# Fitting a helical minibinder to the strands of a YadA family adhesin

A tyrosine lies on the face of a run of beta strands, offering both a ring for nonpolar contact and a hydroxyl for hydrogen bonding. It belongs to our target, a YadA family autotransporter adhesin from Glaesserella parasuis. None of these binders has been made or assayed, so every structure and binding effect here is a prediction.

Target sequence: SLGKDKQGNPVVNMNGARITNVGDGSAEGDIVNVRQLNKVVSSVNTGFNQLSRDIGRVDVNARAGIASAVAMANLPQISLPGKSAISVSNAQYRGQSAYAIGYSRISDNGKWLIRASVGSNTQRDTAIGGGVGFVW

Starting binder sequence: DSKEKEKKVFKKLLELAKDSKSIREFLEEMRKFLEENADEDDDDMEMAFALYDAFFKLAEINPSDSTLKAIERFLEIILDLLDED

That tyrosine is the target's Tyr103. The binder, 85 residues long, meets the strands mainly with helices 1, 3 and 4. Mutations always refer to the binder, and each variant is built on and compared with the template, the best design so far.

## Around the target's Tyr103

F10K with L81M is predicted to bind more weakly. The binder's Lys10 still meets Tyr103, though without an aromatic ring, and its Lys3 loses the target's Arg105. Met81 reaches beyond the target's Ile114 to Arg115, Gly130 and Gly131, so wider contact does not guarantee improvement.

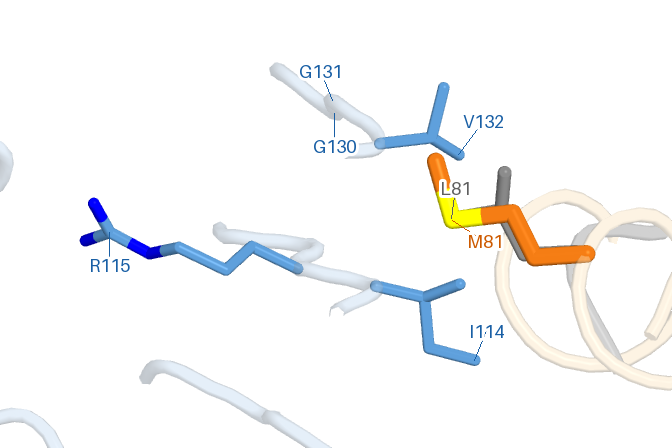
L81M near Ile114, Arg115, Gly130 and Gly131, with the old side chain gray, the new one orange and target residues blue. Throughout, dashed lines are the polar contacts of just the one model drawn; the text follows the consensus of the predictions, so the two can differ.

F74N with I78Q is expected to be a much weaker binder, with no reliable placement on the target. In the template, Phe74 spans the target's Ile101, Tyr103 and Ala116 through Val118, while Ile78 rests against Tyr103. Polar amides probably suit this largely nonpolar patch poorly.

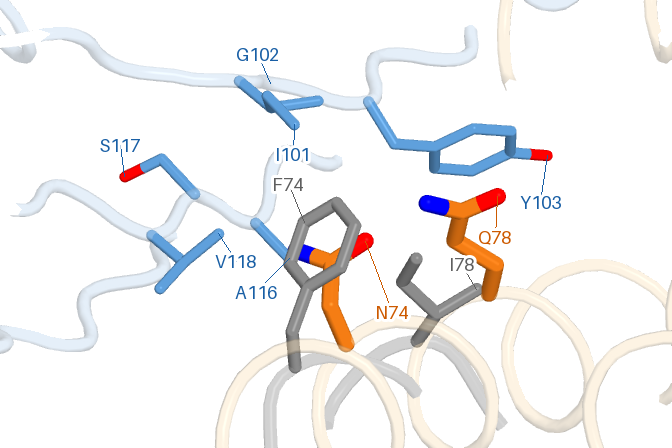
F74N and I78Q beside the target's Ile101, Tyr103, Ala116 and Val118.

S2N with E6R is predicted to bind far more weakly. The binder's Glu6 hydrogen-bonds to the target's Ser84 and Tyr103 and forms a salt bridge with Arg105. Arg6 keeps only the Ser84 bond and brings positive charge near Arg105, as Lys3 now does too. Repulsion plausibly outweighs a new salt bridge from the binder's Asp85 to Arg105. Position 2 goes from marginal contact to none that persists.

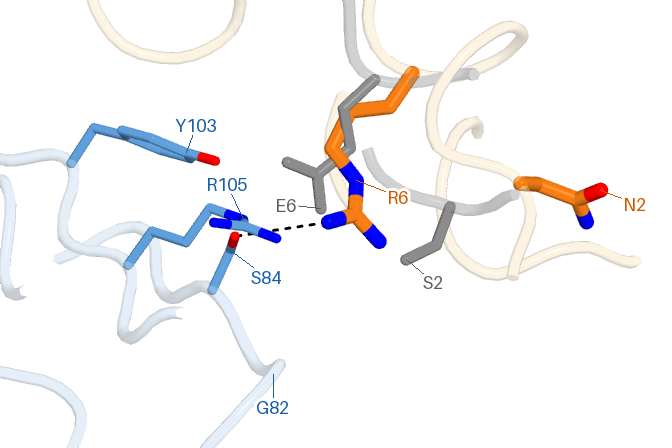
E6R and S2N with the target's Ser84, Tyr103 and Arg105.

For K3L with F74M, the prediction is weaker binding. Leu3 preserves the contact with the target's Arg105. Met74 holds Ile101, Ala116 and Val118 and adds Gly102, but gives up Tyr103 and Ser117. A flexible chain may cover this surface less well than a flat ring.

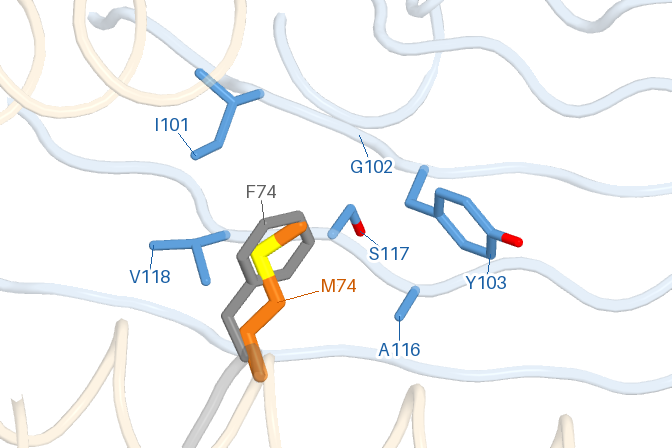
F74M among the target's Ile101, Gly102, Tyr103, Ala116 and Val118.

## The central nonpolar face and its border

L51R with A54S is expected to bind much more weakly, and no dependable complex emerges. The template's Leu51 and Ala54 touch the target's Ile86 and Ile101, respectively. Neither isoleucine side chain can repay a charge or hydroxyl for the water it would shed.

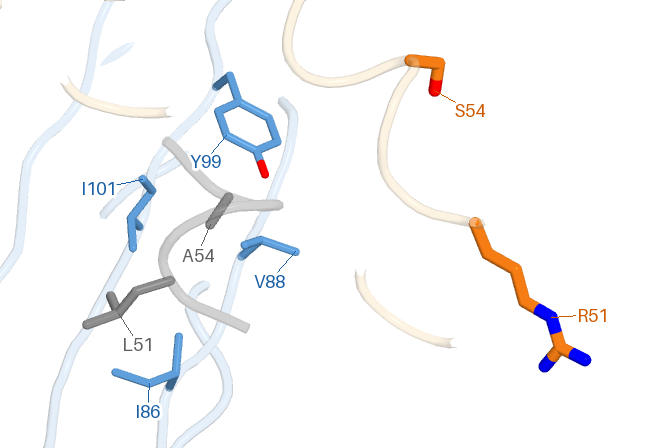
A54S and L51R overlaid on the template's pose, near the target's Ile86 and Ile101.

L58I with I77M is predicted to bind about as well as the template, which is kept. Ile58 retains the target's Tyr99, Ile101 and Ser120, exchanging Val118 for Gly119. Met77 settles against Ala116, Ile128 and Gly129, which Ile77 only grazes, while the binder's Ala70 loses Ile128. Gains and losses may cancel.

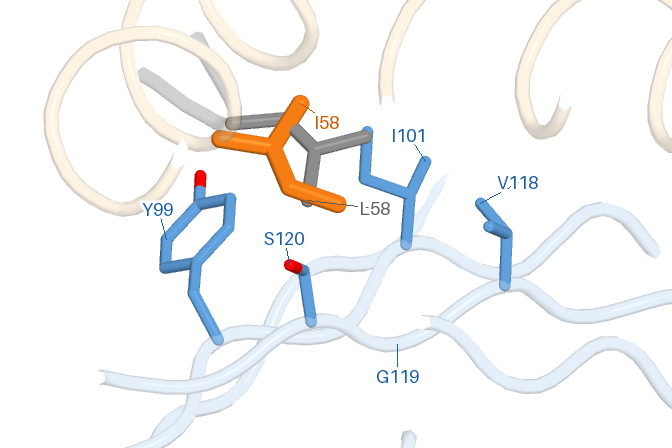
L58I against the target's Tyr99, Ile101, Val118, Gly119 and Ser120.

A54I with F74H gives a far weaker predicted binder whose position is uncertain. Isoleucine may crowd the target's Ile101 where alanine fits, and histidine puts a smaller, more polar ring on the patch that Phe74 covers. Either could be responsible.

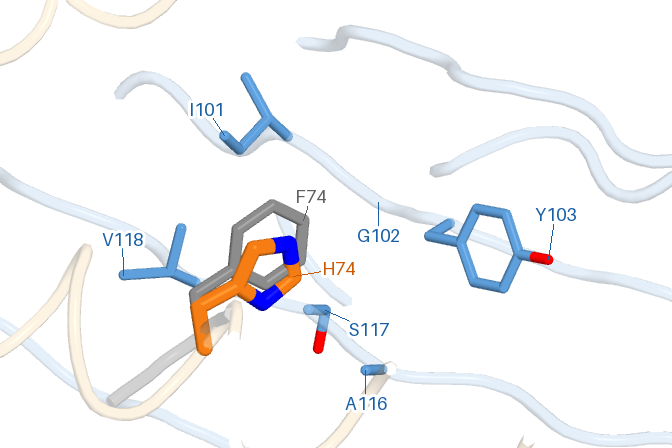
F74H facing the target's Ile101, Tyr103, Ala116 and Val118.

With N62Y and R73W, the design is expected to be a weaker binder. The binder's Asn62 hydrogen-bonds to the target's Ser120 and Arg124 backbone, whereas Tyr62 bonds to the backbone of Ser97 and Ala98. The ring may displace its neighbours, since the binder's Leu58 loses Val118 and Ser120, and Ile61 loses Asn121. Trp73 touches Ile128, just as arginine does.

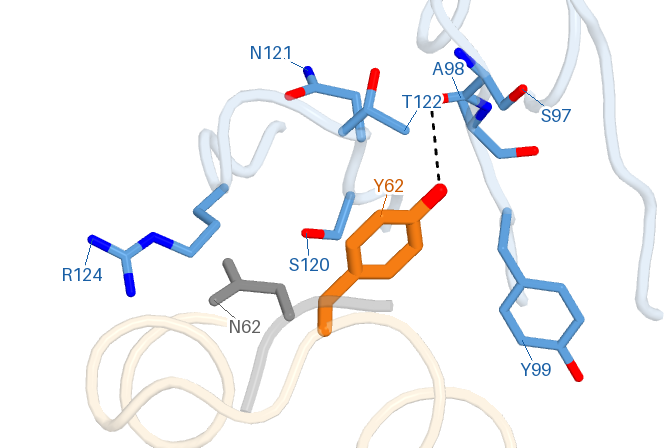
N62Y with the target's Ser97, Ala98, Ser120 and Arg124.

S2W with F55E is predicted to bind much more weakly and cannot be placed with confidence. Ser2 is peripheral in the template, but Phe55 lies against the target's Ile101. A carboxylate on that hydrocarbon surface is the likelier problem.

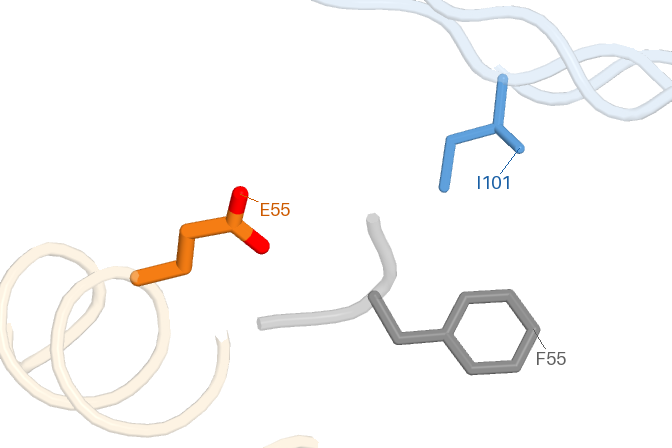
F55E overlaid on the template's pose, beside the target's Ile101.

K57G with L58M is predicted to bind more tightly and becomes the template. Gly57 gives up most of the lysine's contact with the target's Tyr99. Met58 keeps all of leucine's partners and adds Ala100 and Gly119, while the binder's Ser66 gains a hydrogen bond to the Arg124 backbone. An unbranched chain may follow the strands more closely, though the glycine could also contribute.

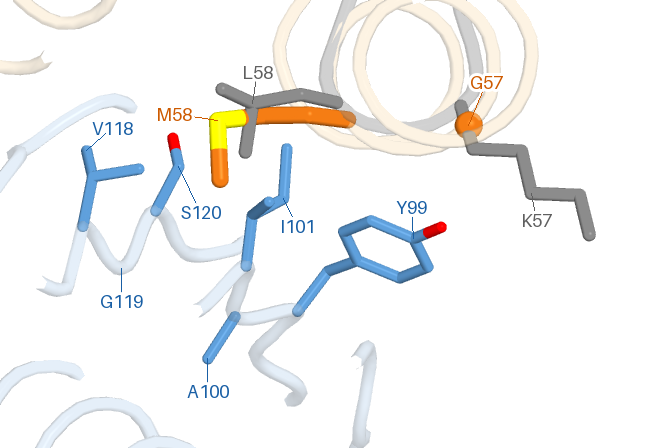
L58M and K57G by the target's Tyr99, Ala100, Ile101 and Val118 through Ser120.

## Helices 3 and 4 across the strands

S66W with R73Y is expected to be a far weaker binder. Trp66 forfeits the hydrogen bond to the target's Arg124 backbone and only brushes Thr126, while Tyr73 maintains contact with Ile128. The lost bond may matter, although both variants with a ring at 73 fare worse.

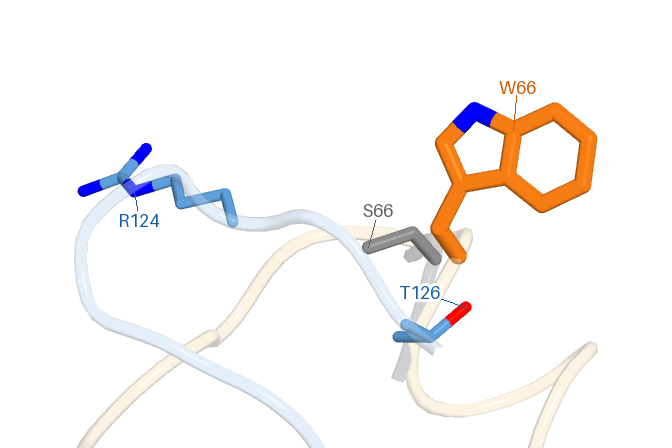
S66W near the target's Arg124 and Thr126.

For F55P with L81A, predicted binding is much weaker and no convincing arrangement appears. Proline removes the ring that meets the target's Ile101 and probably distorts helix 3. Alanine is likely too short to replace leucine against Ile114.

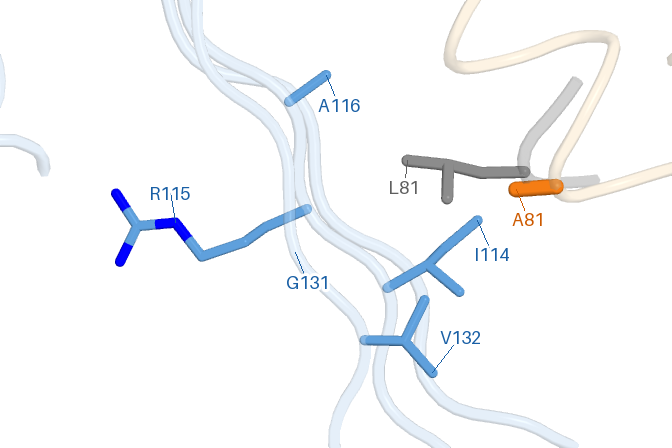
L81A overlaid on the template's pose, near the target's Ile114, Arg115 and Ala116.

A54M with I78M is also predicted to bind far more weakly, with its placement unresolved. Both mutations keep nonpolar chemistry, opposite the target's Ile101 and Tyr103 respectively, so shape is the suspect. As with A54I, position 54 may lack room for the extra bulk.

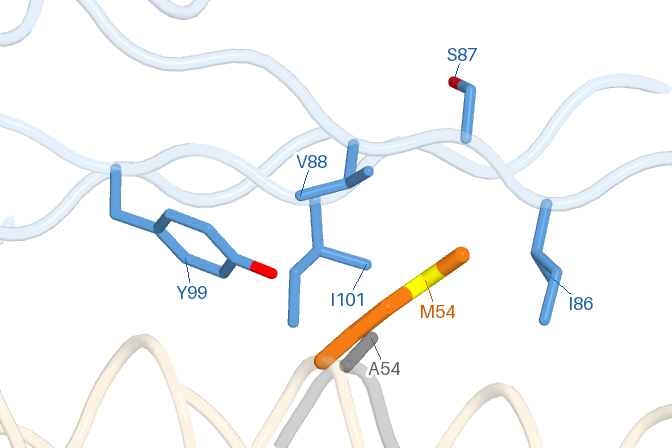
A54M among the target's Ile86, Val88, Tyr99 and Ile101.

F10M with M58F is expected to bind more weakly. Met10 still touches the target's Tyr103. Phe58 keeps most of methionine's partners but loses Ala100, and the bond from the binder's Ser66 to Arg124 disappears. A rigid ring may shift how the binder sits.

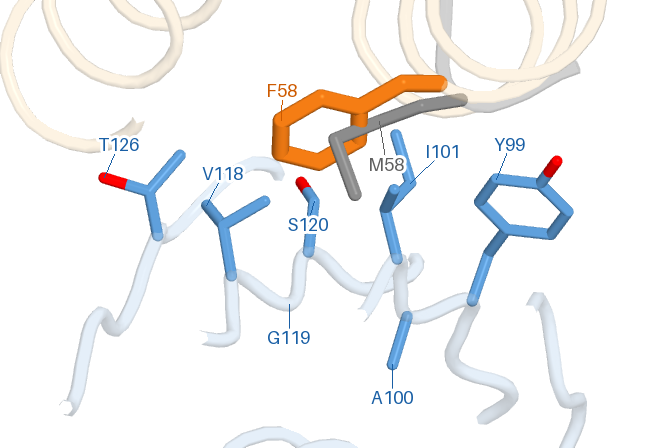
M58F over the target's Tyr99, Ala100, Ile101 and Val118.

I77L with D85N yields a stronger predicted binder and is carried forward as the template. Leu77 rests against the target's Ala116, which isoleucine scarcely reaches. Asn85 meets Ile114, whereas aspartate only skims Ser107 and Trp112. Leucine's branching may fit better, and a neutral amide may be easier to accommodate beside a nonpolar residue, but their contributions cannot be separated.

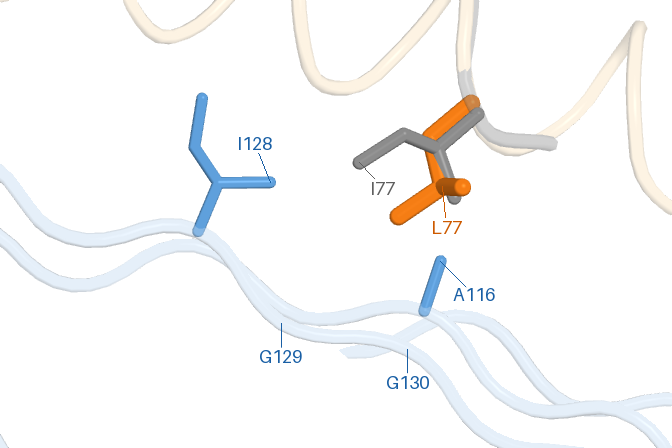
I77L beside the target's Ala116, Ile128, Gly129 and Gly130.

M58F with N62Q is predicted to bind more weakly. Gln62 keeps the hydrogen bond to the target's Ser120 and adds one to the Arg124 backbone, but the binder's Pro63 and Ser66 both lose Arg124. Phe58 again misses Ala100. The same Ala100 and Ser66 losses in both M58F variants point toward the ring, without proving it responsible.

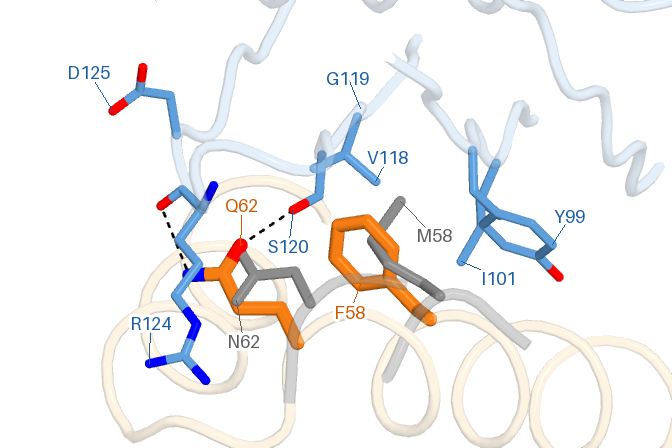
M58F and N62Q with the target's Tyr99, Ile101, Ser120 and Arg124.

L51P with I61N is expected to be a much weaker binder and finds no trustworthy fit. The template's Leu51 covers the target's Ile86, and its Ile61 lies across Tyr99, Asn121 and Thr122. The mutations remove nonpolar surface at both sites, and proline may also disrupt helix 3.

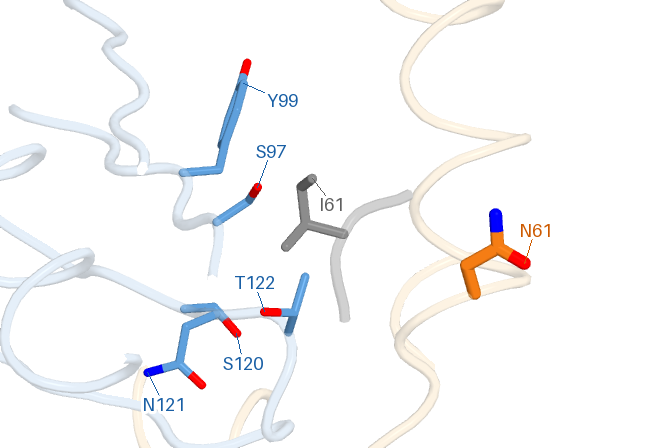
I61N overlaid on the template's pose, near the target's Tyr99, Asn121 and Thr122.

F55N with L77F is predicted to bind far more weakly, again without a well-defined complex. Asparagine takes away the ring against the target's Ile101, as glutamate and proline do in earlier variants. Phenylalanine may also be too bulky for leucine's place over Ala116.

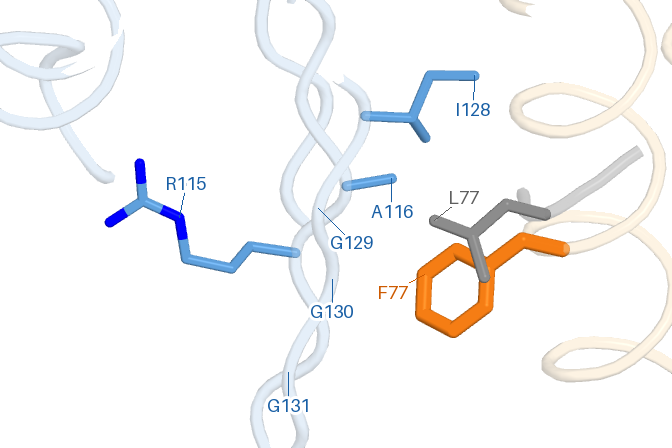
L77F overlaid on the template's pose, near the target's Ala116, Ile128 and Gly130.

## The whole interface

The best design carries K57G, L58M, I77L and D85N. It is predicted to bind much more tightly than the starting binder, and its interface is modelled with confidence.

Final binder sequence: DSKEKEKKVFKKLLELAKDSKSIREFLEEMRKFLEENADEDDDDMEMAFALYDAFFGMAEINPSDSTLKAIERFLELILDLLDEN

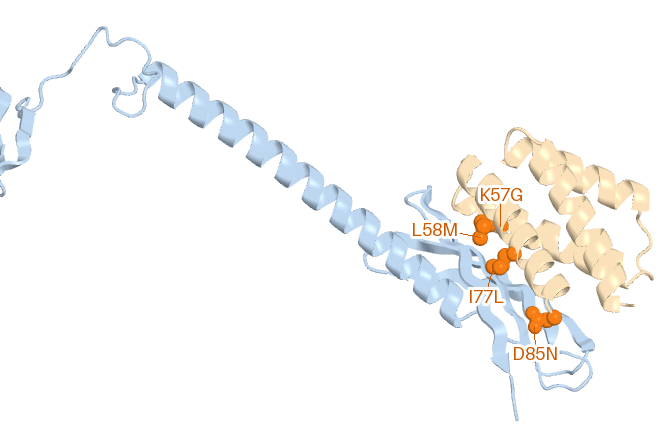
The final complex, with the target pale blue, the binder pale orange and side chains that differ from the start as orange spheres.

Because mutations come in pairs, preferences at single positions remain inferences. The predictions favor a closely fitted nonpolar centre. The binder's Phe74 bridges the target's Ile101, Tyr103 and Val118, flanked by Phe55 and a small Ala54 at Ile101, and by Phe10 and Ile78 at Tyr103. Flexible Met58, alongside Gly57, suits the strands around Tyr99. Aliphatic side chains complete the cover, with the binder's Leu51 on Ile86, Ile61 on Tyr99, Leu77 on Ala116, and Leu81 and Leu82 on Ile114, joined there by neutral Asn85.

At the edges, the predictions favor matched polar groups: an acid at binder position 6 for the target's Arg105, Ser84 and Tyr103, and compact Asn62 and Ser66 for Ser120 and the Arg124 backbone. They disfavor positive charge at position 6, polar or charged substitutions in the centre, prolines in helix 3, extra bulk at 54, and aromatic rings at 58, 62, 66, 73 or 77.